# Fitting a nanobody to the YafO toxin

A surface that mixes greasy and charged side chains poses a chemical problem: a binder has to cover the hydrophobic groups while leaving the polar ones with partners or water. The site considered here, on the mRNA interferase toxin YafO of Escherichia coli, offered such a mixture, mostly on helices and loops. All structures and binding changes below were predicted by computation, not observed in experiments.

Target sequence: MRVFKTKLIRLQLTAEELDALTADFISYKRDGVLPDIFGRDALYDDSFTWPLIKFERVAHIHLANENNPFPPQLRQFSRTNDEAHLVYCQGAFDEQAWLLIAILKPEPHKLARDNNQMHKIGKMAEAFRMRF

Starting nanobody: EVQLVESGGGLVQPGGSLTLSCAASGFTFSDYMMAWYRQAPGKKRELVAAIGASGATNYMDSVKGRFTISRDNAKNSVYLQMNSLRAEDTAVYYCARRNDGPSFSLSWGQGTLVTVSS

Structure prediction before any mutation:
Amino acid sequence: MRVFKTKLIRLQLTAEELDALTADFISYKRDGVLPDIFGRDALYDDSFTWPLIKFERVAHIHLANENNPFPPQLRQFSRTNDEAHLVYCQGAFDEQAWLLIAILKPEPHKLARDNNQMHKIGKMAEAFRMRF
Amino acid sequence: EVQLVESGGGLVQPGGSLTLSCAASGFTFSDYMMAWYRQAPGKKRELVAAIGASGATNYMDSVKGRFTISRDNAKNSVYLQMNSLRAEDTAVYYCARRNDGPSFSLSWGQGTLVTVSS
Repeated sequence: MRVFKTKLIRLQLTAEELDALTADFISYKRDGVLPDIFGRDALYDDSFTWPLIKFERVAHIHLANENNPFPPQLRQFSRTNDEAHLVYCQGAFDEQAWLLIAILKPEPHKLARDNNQMHKIGKMAEAFRMRF
Repeated sequence: EVQLVESGGGLVQPGGSLTLSCAASGFTFSDYMMAWYRQAPGKKRELVAAIGASGATNYMDSVKGRFTISRDNAKNSVYLQMNSLRAEDTAVYYCARRNDGPSFSLSWGQGTLVTVSS
């Protein structure tokens, strides 16, 4: 399993933070183990979603902060701390290829409505998915 | 039901050209990234070219500059223009699309044979 990272997410997180996030993401996608900081995991698919984000199947995981982890049995229903989302996609041609694109915070739903930013995210996903 | 039908294969001399076509049906074609794969005898199927919903393209290194992928959303079709063909381009060429759903899978056409021979 290969997890790639954009320049954008590398600028948002320290190398240590990104390594820890990557390990949690691998544990989640490969093994089905839901890390304490991971909440709801879903495609962007509402009426405000930018077309390229939908076309490239860009998804997001709700992130808890260290003070308010999600209870395991409630993770499909985000209960608290909707302050950060991990934006990611899977390859179009390689099942084992994943891209971590960005962290949206502190207002992730508002940021996901910024069409200029989401277009850039969609282009990163498209470029990755054409190769993987 | 997703259907992909390739055509345009044939016998061509080295240095020659062919245009492959793929007619798509059963889905909203303009929303999907489309790809061409090929498989030579005894070899693994390999990605040749891809075209995104935005029209952006990518090619394997060995075909870059010789092959051009394009799409016509009005005709639900994707094309592969192959120029300067070489013996190593001999293969069955397949049109492909990533399926929706949680499990990874691709939809394929039946393939079209391209033979490059003197």

Residues are numbered sequentially along each chain, not by an antibody scheme. Of the nanobody's three binding loops, CDR1 initially lay against target Phe55 and Phe93, CDR2 met the helical residues Lys123, Glu126 and Met130, and CDR3 reached Arg57 and the stretch from Gln90 to Glu95. Each trial was built on and compared with the incumbent, the best design so far.

## Trial 1: D31N/M33V/A53V

Predicted binding with D31N/M33V/A53V worsened greatly. In CDR1, Met33 had touched target Phe93, Arg129 and Met130, whereas the shorter valine met Phe55 and Met130. Binder Val53 kept alanine's contact with target Phe55, but Asn31 only grazed the ring that aspartate had rested against. Binder Ser54 also lost two hydrogen bonds, suggesting a disturbed CDR2, though no single swap could be blamed.

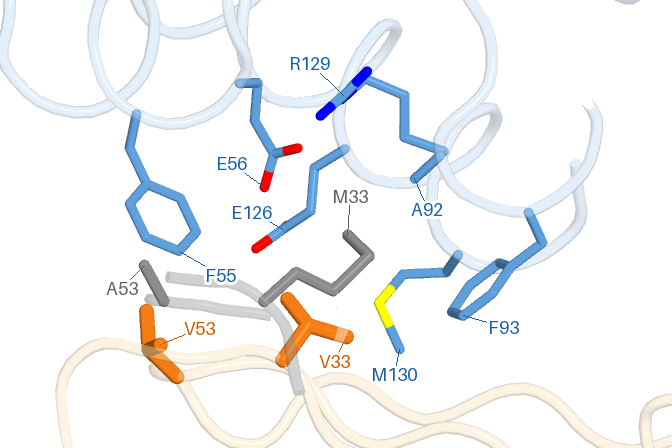
M33V and A53V, with old side chains in gray and new ones in orange, among blue target residues including Phe55, Phe93 and Met130. Throughout, dashed lines are the polar contacts of just the one model drawn; a bond that most other predictions lack is treated as absent in the text.

## Trial 2: A56S

The next swap was A56S, and predicted binding fell sharply. This CDR2 serine kept alanine's contact with target Met130 and added hydrogen bonds to Lys123 and Glu126. However, binder Ser54 lost its bond to Lys123 and its backbone bond to Glu126. In this setting, the two serines may have competed for partners.

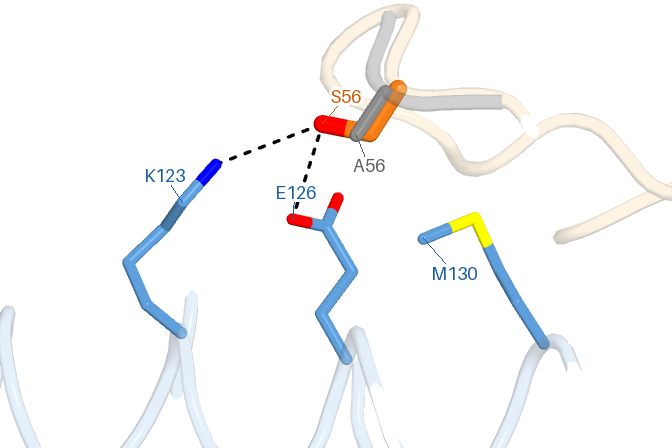
A56S beside target Lys123, Glu126 and Met130.

## Trial 3: D100Q

For modelled binding, D100Q was strongly detrimental. Asp100 in CDR3 had formed a salt bridge with target Arg57, and with neutral glutamine the nanobody could not be placed reliably. The negative charge may have mattered in a region crowded with arginines.

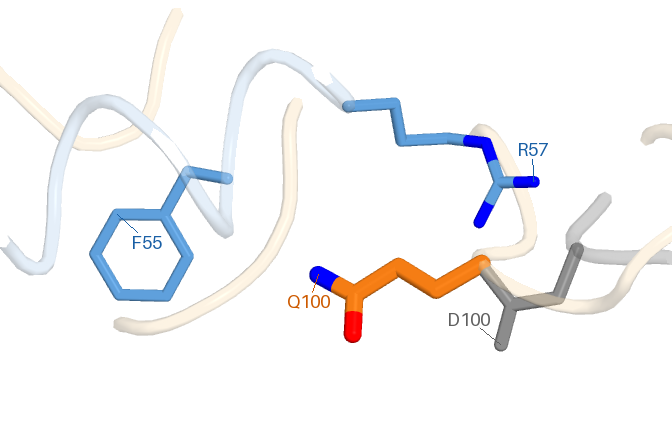
D100Q with target Phe55 and Arg57.

## Trial 4: R98P

Predicted binding with R98P improved, and this design became the incumbent. Arg98 in CDR3 had hydrogen-bonded to target Gln90 and the Gly91 backbone, but had also held its positive charge near target Arg57 and Arg129. Proline instead sat against target Ala92 and Phe93, while binder Phe104 gained contact with Gln90 and binder Leu106 with Phe93. Less repulsion and added packing probably outweighed the loss of the hydrogen bonds and of the binder's Asp100 salt bridge.

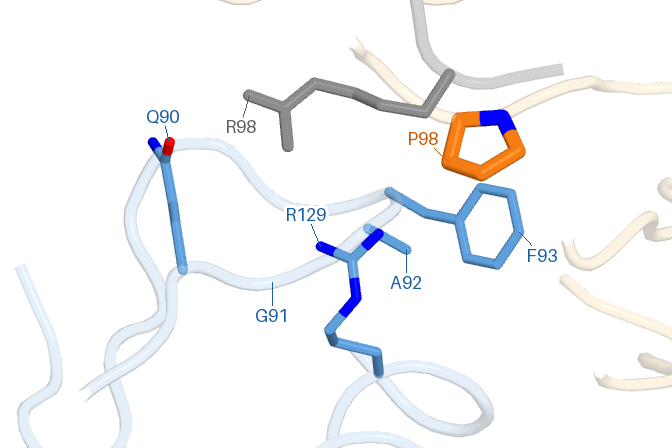
R98P near target Gln90, Ala92, Phe93 and Arg129.

## Trial 5: D31N/M33V/L106I

Here the swaps were D31N/M33V/L106I: computed binding improved, and all three were carried forward. Binder Asn31 kept the contact with target Phe55, and Ile106 in CDR3 kept that with Phe93. Binder Val33 held target Phe93 and Met130 but gave up Arg129.

Elsewhere in the binder, Ala96 reached target Phe93, Asn58 traded packing against target Met130 for a hydrogen bond to its backbone, and Asp100 recovered its salt bridge. D31N and M33V had also appeared in trial 1, so their value could not be separated from the surrounding changes.

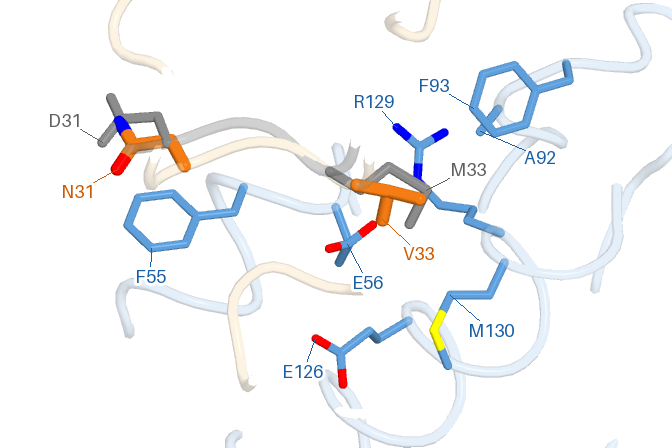
M33V and D31N with target Phe55, Phe93, Arg129 and Met130.

## Trial 6: N31F/G52D/T57Y

N31F/G52D/T57Y was predicted to be highly detrimental. Binder Asn31 had rested on target Phe55, while Gly52 and Thr57 in CDR2 had only brushed target Met130. Gly52 had also lain near target Glu126, so aspartate may have brought crowding and repulsion. No dependable binding geometry emerged to test that idea.

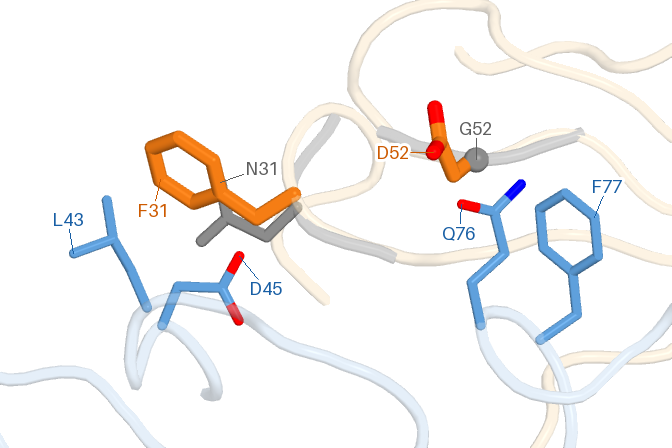
N31F and G52D, with the old binder laid onto the new pose, near target Leu43, Asp45, Gln76 and Phe77.

## Trial 7: F104H

Modelled binding with F104H deteriorated greatly. Phe104 in CDR3 had spanned target Gln90 and Ala92 through Glu95, whereas histidine made no lasting contact. The smaller, more polar ring apparently could not cover this stretch, and gains elsewhere, including a salt bridge from binder Asp100 to target Arg129, did not compensate.

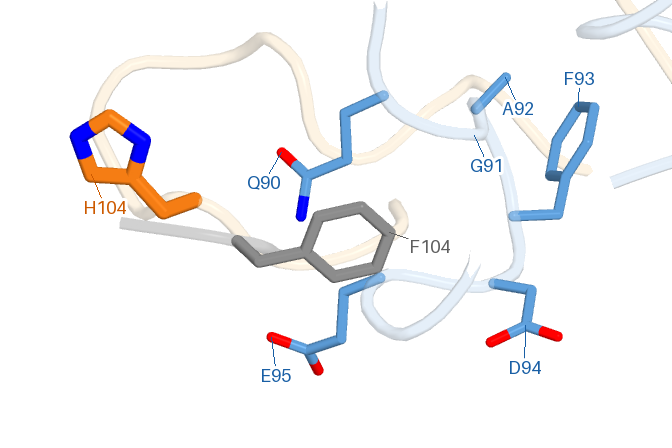
F104H beside target Gln90 through Glu95.

## Trial 8: N31Y

When the swap was N31Y, predicted binding held about level, and the incumbent stayed. Tyrosine in CDR1 lay against target Phe55 as asparagine had, so a second aromatic ring brought no evident benefit. Binder Asn58 gained a hydrogen bond to target Arg131, while binder Asp100 lost its salt bridge.

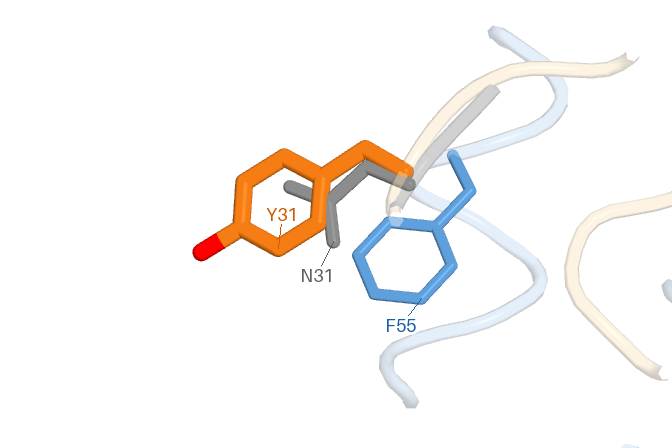
N31Y beside target Phe55.

## Trial 9: N31K/A35Y/A96W

For computed binding, N31K/A35Y/A96W was severely detrimental. Binder Asn31 had touched target Phe55, and both Ala35 in CDR1 and Ala96 in CDR3 had touched target Phe93. Two large rings may have filled the space that Phe93 needed, but the resulting complex was too uncertain to confirm this.

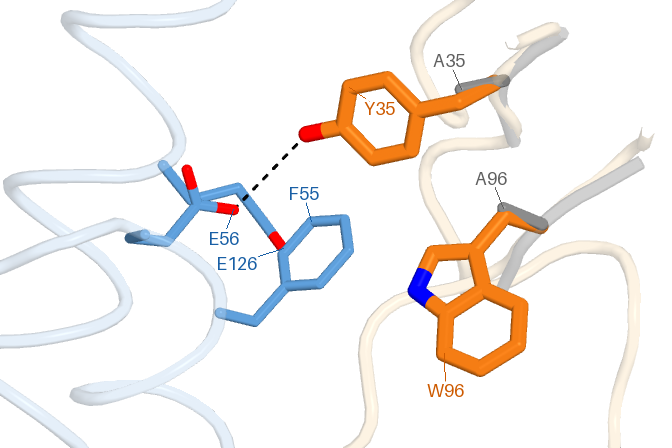
A35Y and A96W, with the old binder superimposed on the new pose, near target Phe55, Glu56 and Glu126.

## Trial 10: A35T/A53K/D100E

Binding with A35T/A53K/D100E was predicted to worsen greatly. In the incumbent, Ala35 had met target Phe93, Ala53 had made a backbone hydrogen bond to target Glu126, and Asp100 had paired with target Arg57. Each swap enlarged a side chain at the interface, but without a trustworthy pose the cause remained unresolved.

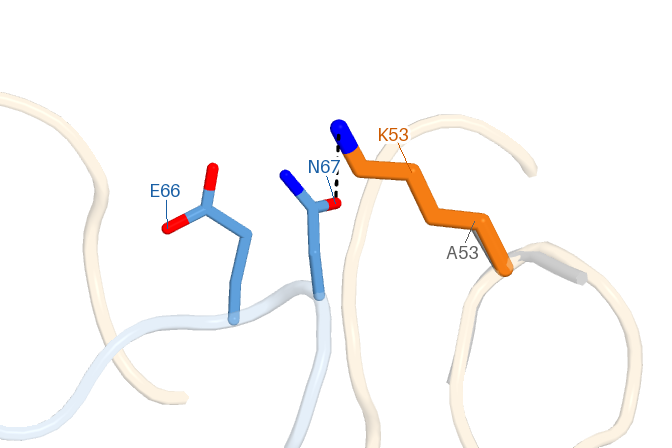
A53K, with the old binder laid onto the new pose, near target Glu66 and Asn67.

## Trial 11: T57I

This trial concerned T57I: modelled binding changed little, and the swap was not kept. Isoleucine, like threonine, only skimmed target Met130, suggesting a peripheral CDR2 position. The binder's Asn58 hydrogen bond and Asp100 salt bridge both disappeared at no evident cost.

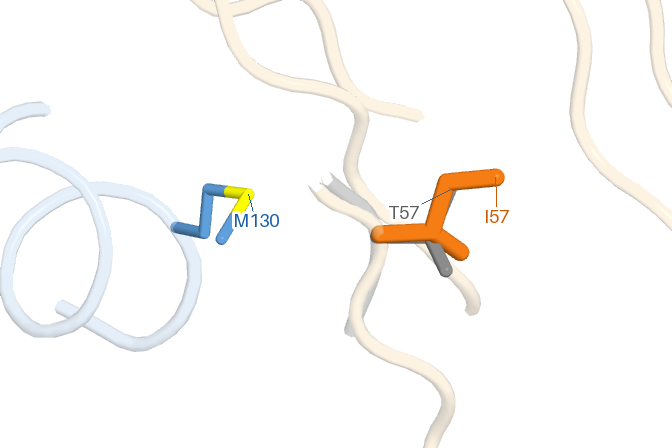
T57I beside target Met130.

## Trial 12: T57I/N58Q/G101E

For predicted binding, T57I/N58Q/G101E was very damaging. Binder Asn58 had bonded to the backbone of target Met130, and the Gly101 backbone in CDR3 to target Arg57. The new contacts could not be assigned with confidence. Since T57I alone had been tolerated, suspicion fell on the longer amide, the loss of a flexible glycine, or both.

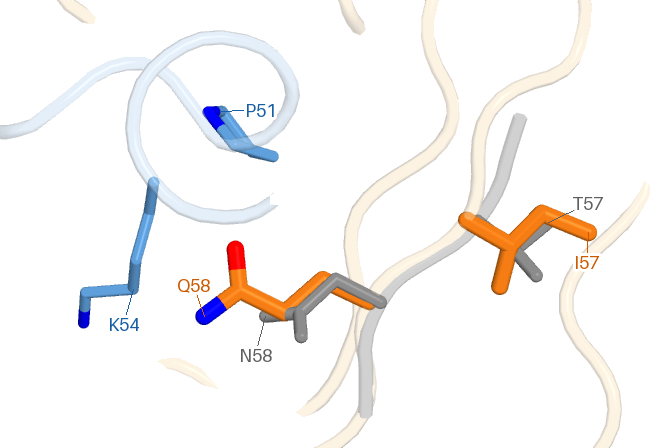
N58Q and T57I, with the old binder overlaid on the new pose, near target Pro51 and Lys54.

## Trial 13: A53V/S54T/A56S

Computed binding with A53V/S54T/A56S improved slightly, giving a new incumbent. In CDR2, Val53 kept the backbone bond to target Glu126 and added packing against Leu52 and Phe55. Binder Thr54 preserved serine's hydrogen bonds to target Lys123 and Glu126 and, with its extra methyl group, also leaned on Leu52 and Glu126. Binder Ser56 stayed against target Met130 and bonded to Lys123.

A53V and A56S had each appeared in a much poorer design, where binder position 54 lost hydrogen bonds. Here those bonds survived, which may explain the difference, although the rest of the binder had also changed.

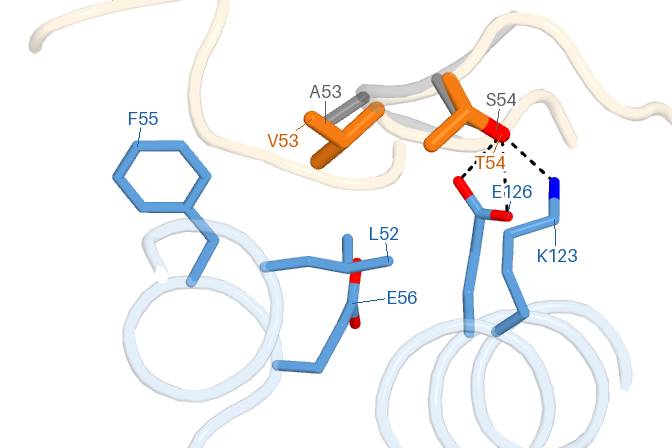
S54T and A53V with target Leu52, Phe55, Lys123 and Glu126.

## Trial 14: N31Y

N31Y returned on the new incumbent, and predicted binding was essentially unchanged. Tyrosine again preserved the contact with target Phe55, while contacts shifted at binder Asn58, Asp100 and Phe104. Asparagine was retained.

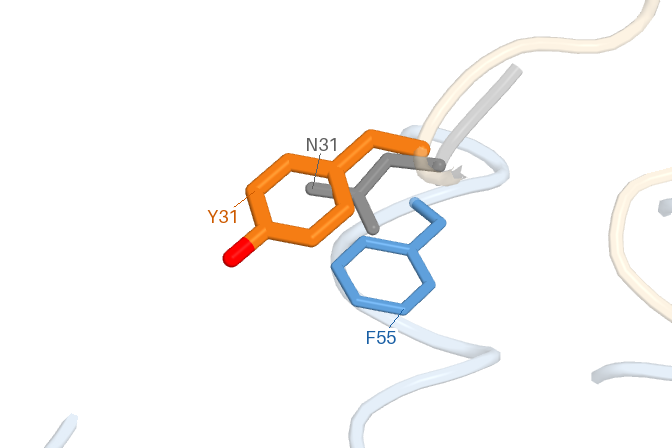
N31Y with target Phe55.

## Trial 15: V33I

For modelled binding, V33I was roughly neutral, and valine stayed. The larger CDR1 side chain added target Glu56 and Arg129 to its contacts with Phe93 and Met130. Binder Asn58 lost its hydrogen bond and binder Phe104 its contact with target Gln90, perhaps offsetting the gain.

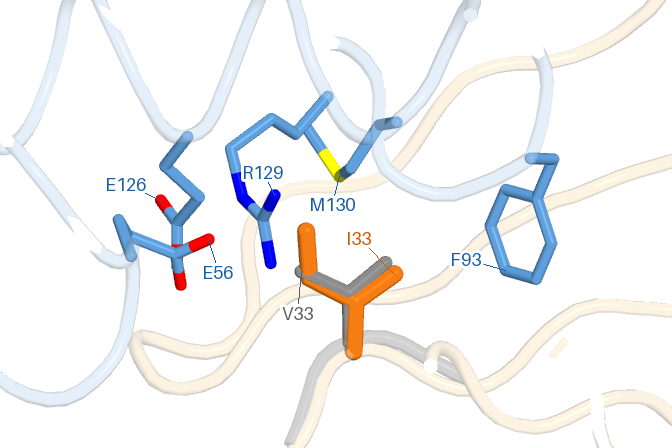
V33I among target Glu56, Phe93, Arg129 and Met130.

## The resulting design and its lessons

The best design overall came from trial 13. It carried D31N/M33V/A53V/S54T/A56S/R98P/L106I, had a confidently modelled interface, and was predicted to bind far better than the starting nanobody.

Final sequence: EVQLVESGGGLVQPGGSLTLSCAASGFTFSNYVMAWYRQAPGKKRELVAAIGVTGSTNYMDSVKGRFTISRDNAKNSVYLQMNSLRAEDTAVYYCARPNDGPSFSISWGQGTLVTVSS

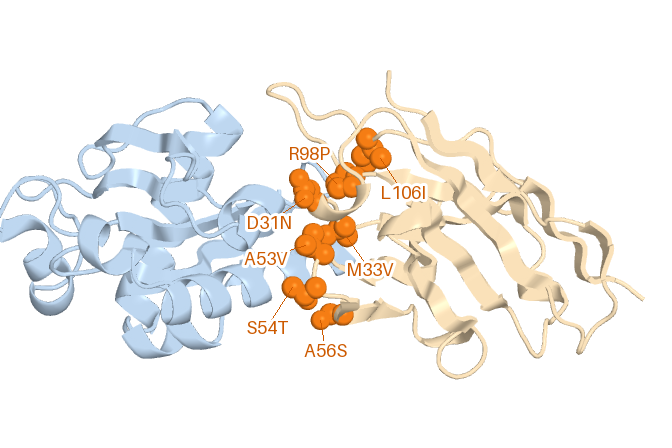
The final complex, with YafO in pale blue, the nanobody in pale orange and the changed side chains as orange spheres.

The predictions favored a hydrophobic cradle for target Phe93, built from binder Tyr37 and the aliphatic residues Val33, Ala35, Ala96, Pro98 and Ile106, with Phe104 covering the adjoining loop. In CDR2, they favored a small hydrophobe at 53 together with hydroxyls at 54 and 56, which combined packing with hydrogen bonds to target Lys123 and Glu126. Near target Arg57, binder Asp100 was preferred to glutamine, although its salt bridge was absent from the final design.

Binder positions 31, 33 and 57 tolerated tyrosine, isoleucine and isoleucine, respectively, without gain. The predictions argued against arginine at 98 and histidine at 104. Less certainly, because the swaps came in groups, they also disfavored bulk at 35 and 96 and acidic replacements for the glycines at 52 and 101.